# Substitutions in a nanobody against a bacterial FeS cluster biogenesis protein

The target is a bacterial FeS cluster biogenesis domain-containing protein, possibly a single domain of it. The site spans a helix, an acidic loop and strands that offer hydrophobic side chains and backbone hydrogen bonds. All structures and binding effects here are computed rather than measured.

Target sequence: MNTLTDEYITLTAPAQTKIVELIGQVEEDIQGVRVYATPGGCSGVGFGMTFTDQIDETDSVLECEGFKVVIDSGALAHLQGVEIDYVDRGDGTSVFKFNNVTPVKDESACGGCASASTCG

Starting nanobody: EVQLVESGGGTVQPGGSLRLSCEVSGTSGYNLAKGWDRQAPGKQRELVATIYGKGRTEYADSVKGRFAISRDKDKNTVYLEMNNLKPEDTAVYYCDVEEMSDLNGPRLRSWGQGTQVTVSS

Co-folded model of the target and the binder:
């Protein structure tokens, strides 16, 4: 288990407040949220966030007030310098948004791809 | 797959009491709420009572003071105690659950098959 600092990944105050709120709504006792990477369509990598009550030896952990952010080893490199925010979409819903995501390489940009299979 | 098994329905006289139970299994996310809806013949389904994950409760105005929702977290079971029952409480009562897995994803709601409650003299 690696302990991260806020220099590696940050959460805005709205994001932290919302996560605490959501943890307080669920019946289960949870330690925090897990950030995971997903294939991001044509543009490279997307991210998701789920509740977690488990932390593995290979995970990286950011300690926050009232919860932990848990990142598996496969997602860690994609999240350096990333800011997690909680923003309104404008339709009455709000989402967690991942800002400052650095593309791993230029071939992950969808605008340069000939087909969806090369954006992967 | 989410399964909700209701029990405890039946026929009682006005002024009587019943206790409904609903055992929940097969959930894939985290529980936000458990509750009860009902549908009387020829009427739309209505929310009766909800218990949220940390224990806050809400009730329809028509049942406040007569019904009490509770849960047993170890059995993953939600209960509805119905007291001072009236003929207008006659309906099929459905257990429901609401869950979340991805924080940006949709909330998922499931209902059981229902249990009949009949209040008649």
């Amino acid at each position: 288990m690696n302990t991260l600092t806020d220099e590696y990944i940050t959460l805005t105050a709205p994001a932290q407040t919302k996560i605490v709120e959501l943890i307080g709504q669920v019946e289960e006792d949870i330690q925090g949220v897990r950030v995971y990477a997903t294939p991001g369509g044509c543009s490279g990598v997307g991210f998701g966030m789920t509740f977690t009550d488990q932390i593995d030896e290979t995970d990286s952990v950011l300690e926050c007030e009232g919860f932990k952010v848990v990142i598996d080893s496969g997602a860690l490199a994609h999240l350096q310098g990333v800011e997690i925010d909680y923003v309104d979409r404008g339709d009455g819903t709000s989402v967690f948004k991942f800002n400052n995501v650095t593309p791993v390489k230029d071939e992950s940009a969808c605008g340069g791809c000939a087909s969806a299979s090369t954006c992967g | 797959e989410v399964q909700l098994v209701e029990s405890g329905g039946g026929t009682v006289q006005p002024g009587g009491s019943l206790r409904l139970s609903c055992e929940v299994s097969g959930t894939s996310g985290y529980n936000l709420a458990k509750g009860w809806d009902r549908q009387a013949p020829g009427k739309q389904r209505e929310l009766v009572a909800t218990i949220y994950g940390k224990g806050r409760t809400e009730y329809a105005d028509s049942v406040k003071g007569r019904f009490a929702i509770s849960r047993d977290k170890d059995k993953n079971t939600v209960y509805l105690e119905m007291n001072n029952l009236k003929p207008e409480d006659t309906a099929v009562y459905y257990c429901d659950v609401e869950e979340m897995s991805d924080l940006n994803g949709p909330r998922l709601r499931s209902w059981g098959q229902g249990t009949q409650v009949t209040v008649s003299s």

Numbering runs sequentially along each chain, without an antibody scheme. Initially, the binder's CDR1 and CDR2 loops and nearby framework gather around target Glu27 and Glu28, while CDR3 lies against the strands. Each design is built on and compared with the template, the best design so far.

## Lysine in place of Tyr30, glutamate in place of Gly53

These substitutions make for a far worse predicted binder. In the template, binder Tyr30 in CDR1 rests against target Val26, Glu28, Ile30 and Phe51, while binder Gly53 in CDR2 shares a backbone hydrogen bond with target Gln25. The variant has no reliable pose. Glutamate may be unwelcome near the acidic loop, but neither substitution is isolated.

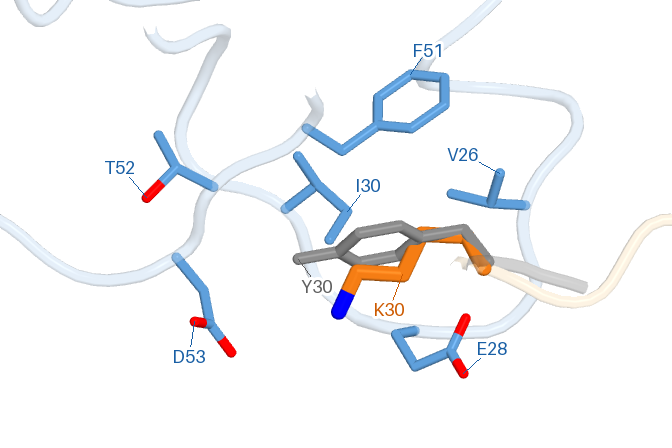
Lysine in place of binder Tyr30, near target Val26, Glu28, Phe51 and Asp53, with the old side chain gray, the new one orange and target residues blue. Only one of the repeated predictions is pictured each time, with dashes for its possible hydrogen bonds; only those that persist from model to model count as bonds in the text.

## Arginine in place of Tyr30

The predicted outcome for arginine here is a gain of affinity. It keeps tyrosine's packing partners and its hydrogen bond to the backbone of target Phe51, and adds a salt bridge to target Asp53. Arginine probably suits this spot because its long stem packs while its charged tip reaches the acid. This design becomes the template.

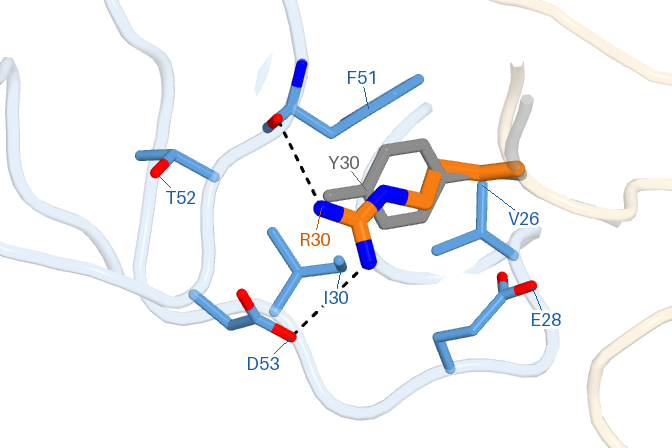
Arginine in place of binder Tyr30, near target Val26, Glu28, Phe51 and Asp53.

## Asparagine in place of Arg30, proline in place of Ser101

The computed effect of this pair is strongly detrimental. Binder Arg30 reaches target Asp53 in the template, whereas Ser101 in CDR3 only grazes target Met49, Thr50 and Phe51. The variant cannot be placed with confidence. Asparagine is short and uncharged, and proline may distort CDR3, so either could be responsible.

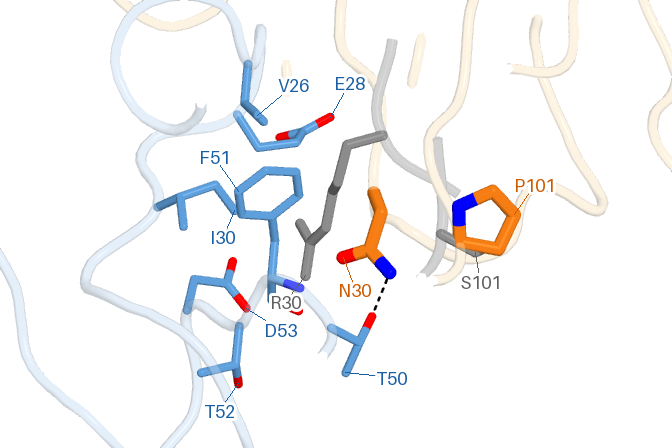
Asparagine and proline in place of binder Arg30 and Ser101, near target Glu28, Thr50, Phe51 and Asp53.

## Glycine in place of Arg30, serine in place of Lys34

After these CDR1 substitutions, predicted affinity is lower. Glycine merely brushes the surface that arginine covers, and serine gives up lysine's salt bridge to target Glu27. Binder Leu32 also loses its packing against target Gln25. Removing positive charges that face an acidic surface plausibly explains the decline.

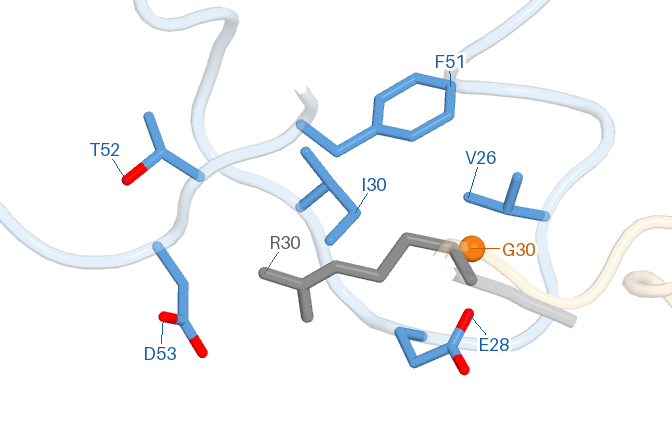
Glycine in place of binder Arg30, near target Val26, Glu28, Phe51 and Asp53.

## Arginine in place of Gly29, alanine in place of Lys34

This variant is expected to bind far more weakly than the template. Binder Gly29 has only a glancing contact with target Glu28, and alanine cannot reproduce lysine's salt bridge to target Glu27. No dependable pose emerges. The missing bridge may matter, as may the loss of glycine's flexibility in CDR1.

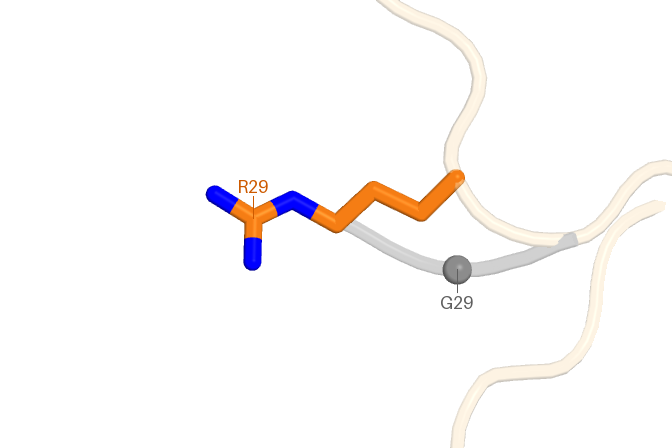
Arginine in place of binder Gly29, with no target residue close enough to be drawn.

## Threonine in place of Leu103

The threonine variant performs far worse than the template in the predictions. Binder Leu103 in CDR3 nestles among target Leu22, Met49, Thr50, Phe51 and Phe96, and pairs its backbone with that of Met49. The variant's placement is uncertain, but threonine is probably too short and polar for this largely hydrophobic patch.

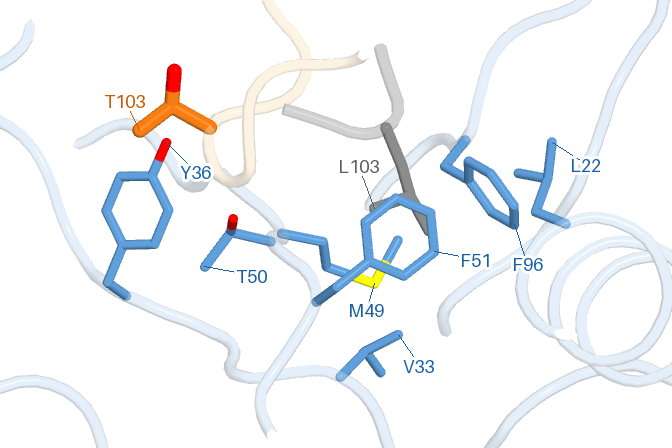
Threonine in place of binder Leu103, laid onto the template's pose near target Leu22, Met49, Phe51 and Phe96.

## Histidine in place of Asn31, leucine in place of Asn104

Together these make for a worse binder in the model. Binder Asn31 hydrogen-bonds through its backbone to target Glu27 and Glu28, whereas histidine only skims the loop. In CDR3, leucine finds hydrophobic neighbours, including target Phe47 and Phe98, but lacks asparagine's bond to the backbone of target Phe96.

Elsewhere, binder Arg30 loses some packing and trades its salt bridge with target Asp53 for one with Glu28. Binder Lys54 gains a bridge to target Asp29, while binder Arg107 approaches the like-charged target Lys18. The new contacts apparently fail to repay these costs.

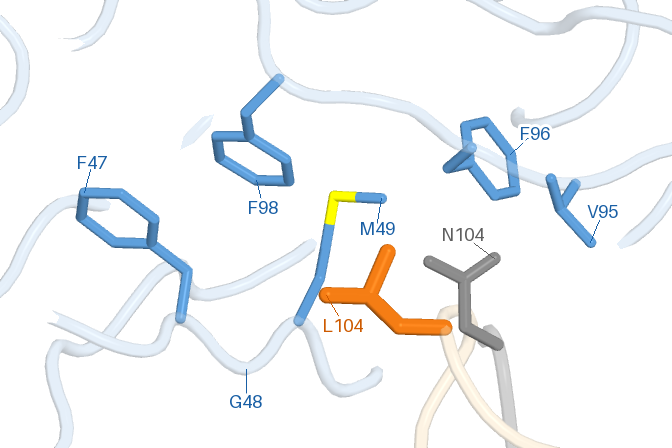
Leucine in place of binder Asn104, near target Phe47, Met49, Phe96 and Phe98.

## Isoleucine in place of Arg30

For isoleucine, the prediction is a large loss of affinity. It still meets target Val26, Glu28 and Phe51, but loses the packing against target Ile30, the bond to the Phe51 backbone and the Asp53 salt bridge. Binder Asn31, Leu32 and Arg71 lose packing too, suggesting that the branched side chain unsettles its surroundings.

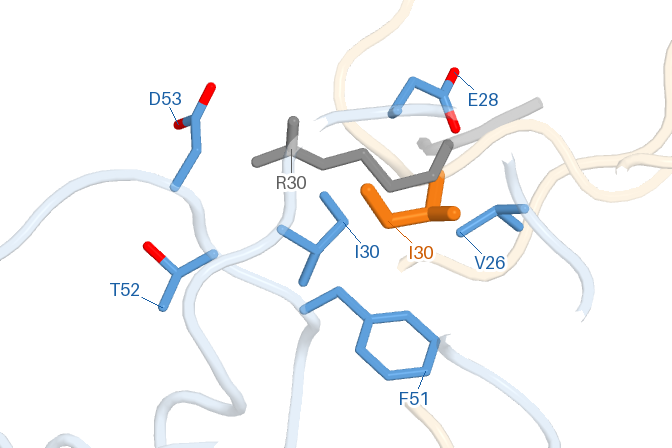
Isoleucine in place of binder Arg30, near target Val26, Ile30, Phe51 and Asp53.

## Phenylalanine in place of Arg30, lysine in place of Gly53

The modelled effect of these substitutions is severely unfavorable. Phenylalanine cannot form arginine's salt bridge, and lysine adds bulk where glycine lightly touches target Gln25, Val26 and Glu27. Without a trustworthy pose, both explanations remain tentative.

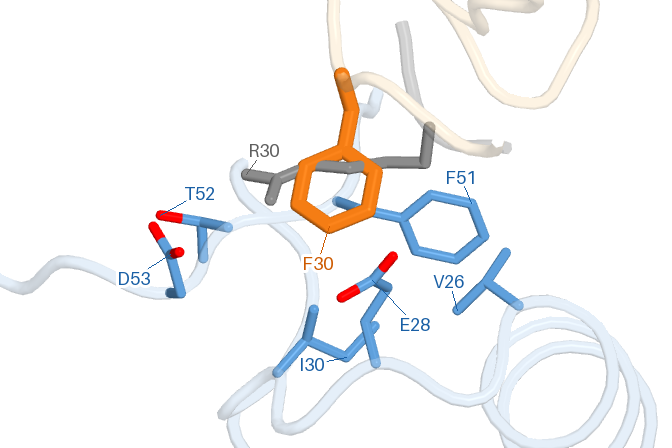
Phenylalanine in place of binder Arg30, near target Val26, Glu28, Phe51 and Asp53.

## Arginine in place of Met100, alanine in place of Ser101

After these CDR3 substitutions, computed affinity is higher. Methionine lies against target Leu22 and Phe51, and arginine retains only Phe51. Alanine, like serine, scarcely meets the strand. The contacts do not explain the gain, and neither substitution can take sole credit. Both enter the template.

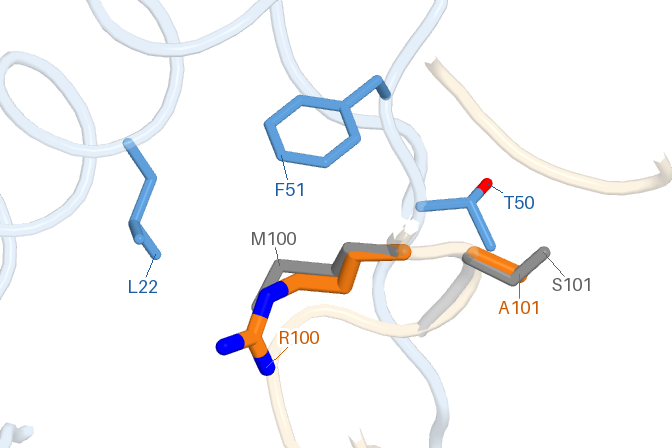
Arginine and alanine in place of binder Met100 and Ser101, near target Leu22, Thr50 and Phe51.

## Histidine in place of Arg30, isoleucine in place of Asn31

Compared with the template, this variant is predicted to bind much more weakly. Histidine loses arginine's contacts with target Ile30 and Asp53. Isoleucine keeps asparagine's packing and backbone bond with target Glu27, but not the bond to Glu28. Binder Lys73, Arg100 and Leu103 also shed contacts. Histidine's shorter reach and usual lack of charge may contribute.

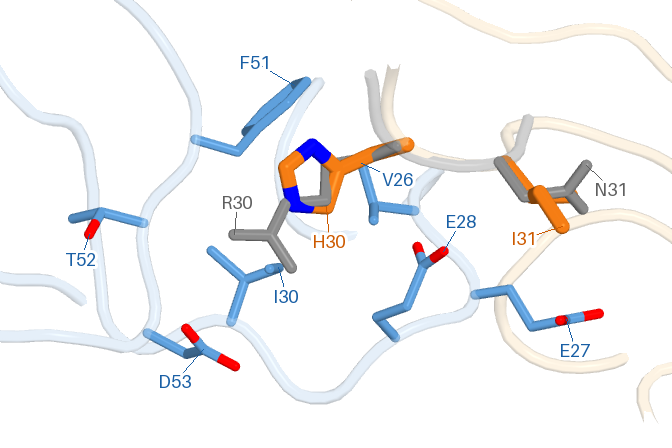
Histidine and isoleucine in place of binder Arg30 and Asn31, near target Glu27, Glu28, Phe51 and Asp53.

## Isoleucine in place of Asn31, glutamate in place of Asp102

This variant performs better than the template in the predictions. Isoleucine again holds target Glu27 and drops the bond to Glu28. In CDR3, glutamate preserves aspartate's hydrogen bonds to target Tyr36 and the Met49 backbone, and its longer side chain also leans against Tyr36.

Binder Arg30 and Lys54 gain salt bridges to target Glu28 and Asp29, respectively, and binder Arg107 hydrogen-bonds to target Gln25. These gains seem to outweigh the losses, which include binder Lys73's bond to the backbone of target Glu27. Both substitutions enter the template. Isoleucine's presence here suggests that histidine is the previous design's main liability.

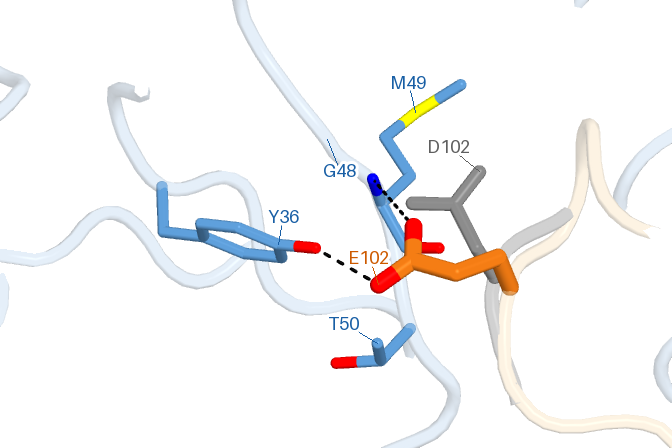
Glutamate in place of binder Asp102, near target Tyr36, Gly48, Met49 and Thr50.

## Isoleucine in place of Arg100, aspartate in place of Glu102

This pair makes for a much poorer predicted binder. Isoleucine rests on target Phe51 as arginine does. Aspartate keeps glutamate's hydrogen bonds but loses its packing against target Tyr36, and binder Leu103 loses contact with target Val33. These modest changes do not fully explain so large a drop.

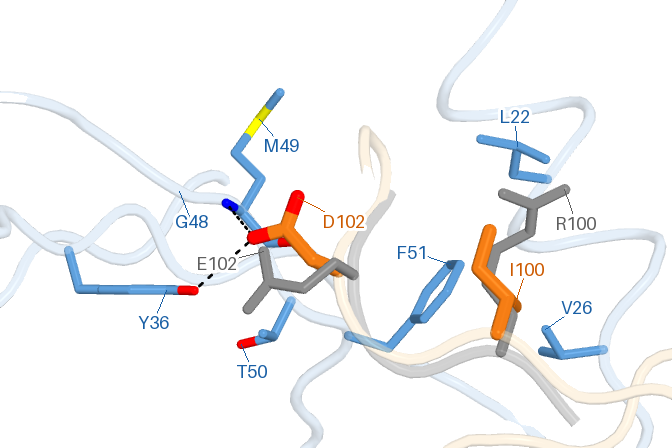
Isoleucine and aspartate in place of binder Arg100 and Glu102, near target Leu22, Tyr36, Met49 and Phe51.

## Arginine in place of Lys34, serine in place of Leu103

The expected outcome for these substitutions is a large loss of affinity. In the template, lysine pairs with target Glu27 and leucine fills the hydrophobic patch. The variant yields no convincing pose. Arginine preserves the charge, so small, polar serine is the likelier cause, echoing threonine at this position.

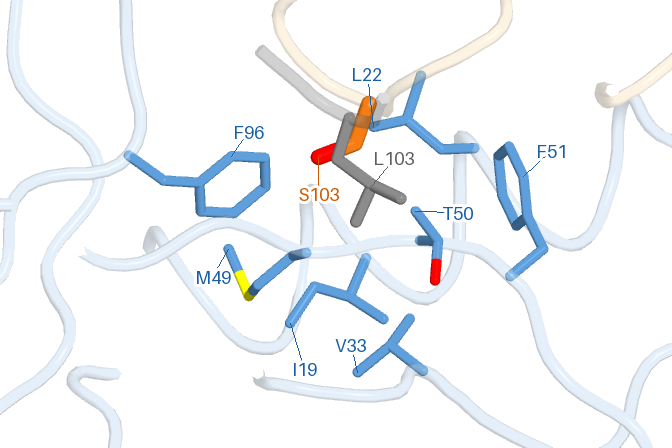
Serine in place of binder Leu103, laid onto the template's pose near target Leu22, Val33, Phe51 and Phe96.

## Proline in place of Ser28, tyrosine in place of Arg30

The predicted effect of this CDR1 pair is detrimental. Neither serine nor proline steadily contacts the target. Tyrosine keeps arginine's packing partners and both touches and hydrogen-bonds to target Asp53, but cannot form the salt bridges to Glu28 and Asp53. Binder Lys54 also loses its links to target Glu28 and Asp29. Lost charge pairing is a plausible cause, and the template stands.

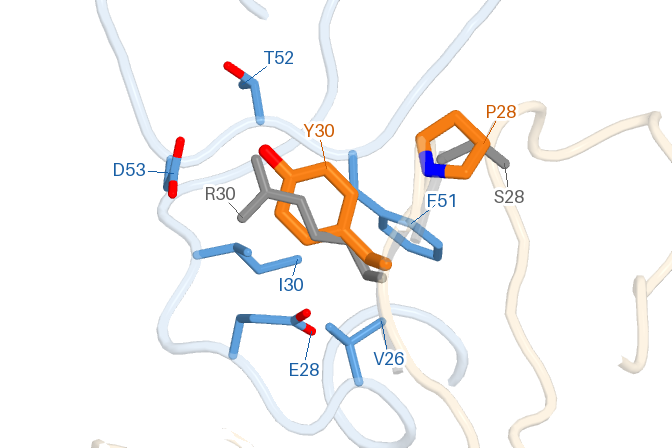
Proline and tyrosine in place of binder Ser28 and Arg30, with target Val26, Glu28, Phe51 and Asp53.

## The resulting nanobody

The best design overall: EVQLVESGGGTVQPGGSLRLSCEVSGTSGRILAKGWDRQAPGKQRELVATIYGKGRTEYADSVKGRFAISRDKDKNTVYLEMNNLKPEDTAVYYCDVEERAELNGPRLRSWGQGTQVTVSS

It carries arginine in place of Tyr30, isoleucine in place of Asn31, arginine in place of Met100, alanine in place of Ser101 and glutamate in place of Asp102. It is predicted to bind far better than the starting nanobody, and its modelled interface is confident.

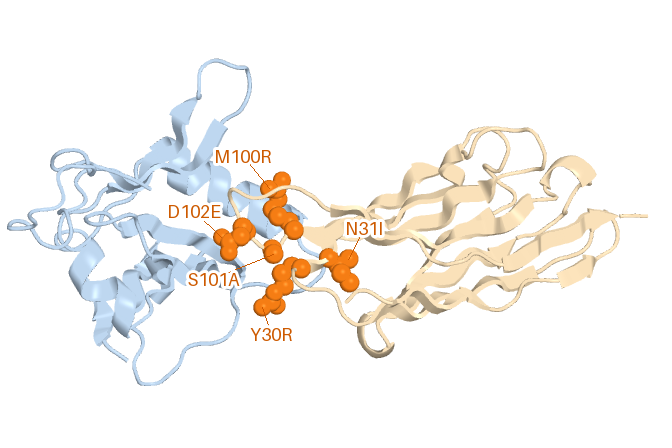
The whole final complex, with the target pale blue, the binder pale orange and side chains that differ from the start as orange spheres.

## What this target wants from a binder

The predictions favor long, positive side chains at particular spots facing the target's acids. Binder Arg30 is the clearest case, combining packing with salt bridges to target Glu28 and Asp53, and every design that replaces it fares worse. Binder Lys34 and Arg71 pair with target Glu27, and binder Lys54 with target Asp29, though their individual contributions are untested.

Along the strands, the predictions favor hydrophobic leucine at binder position 103, flanked by the hydrogen-bonding Glu102 and Asn104. Glu102 is supported in combination with binder Ile31, just as binder Arg100 is with Ala101.

The predictions argue against shorter or uncharged residues at binder position 30 and small polar ones at 103. They also suggest caution in replacing binder Gly29, Lys34 or Gly53, or putting proline at 101, although that evidence comes only from paired substitutions.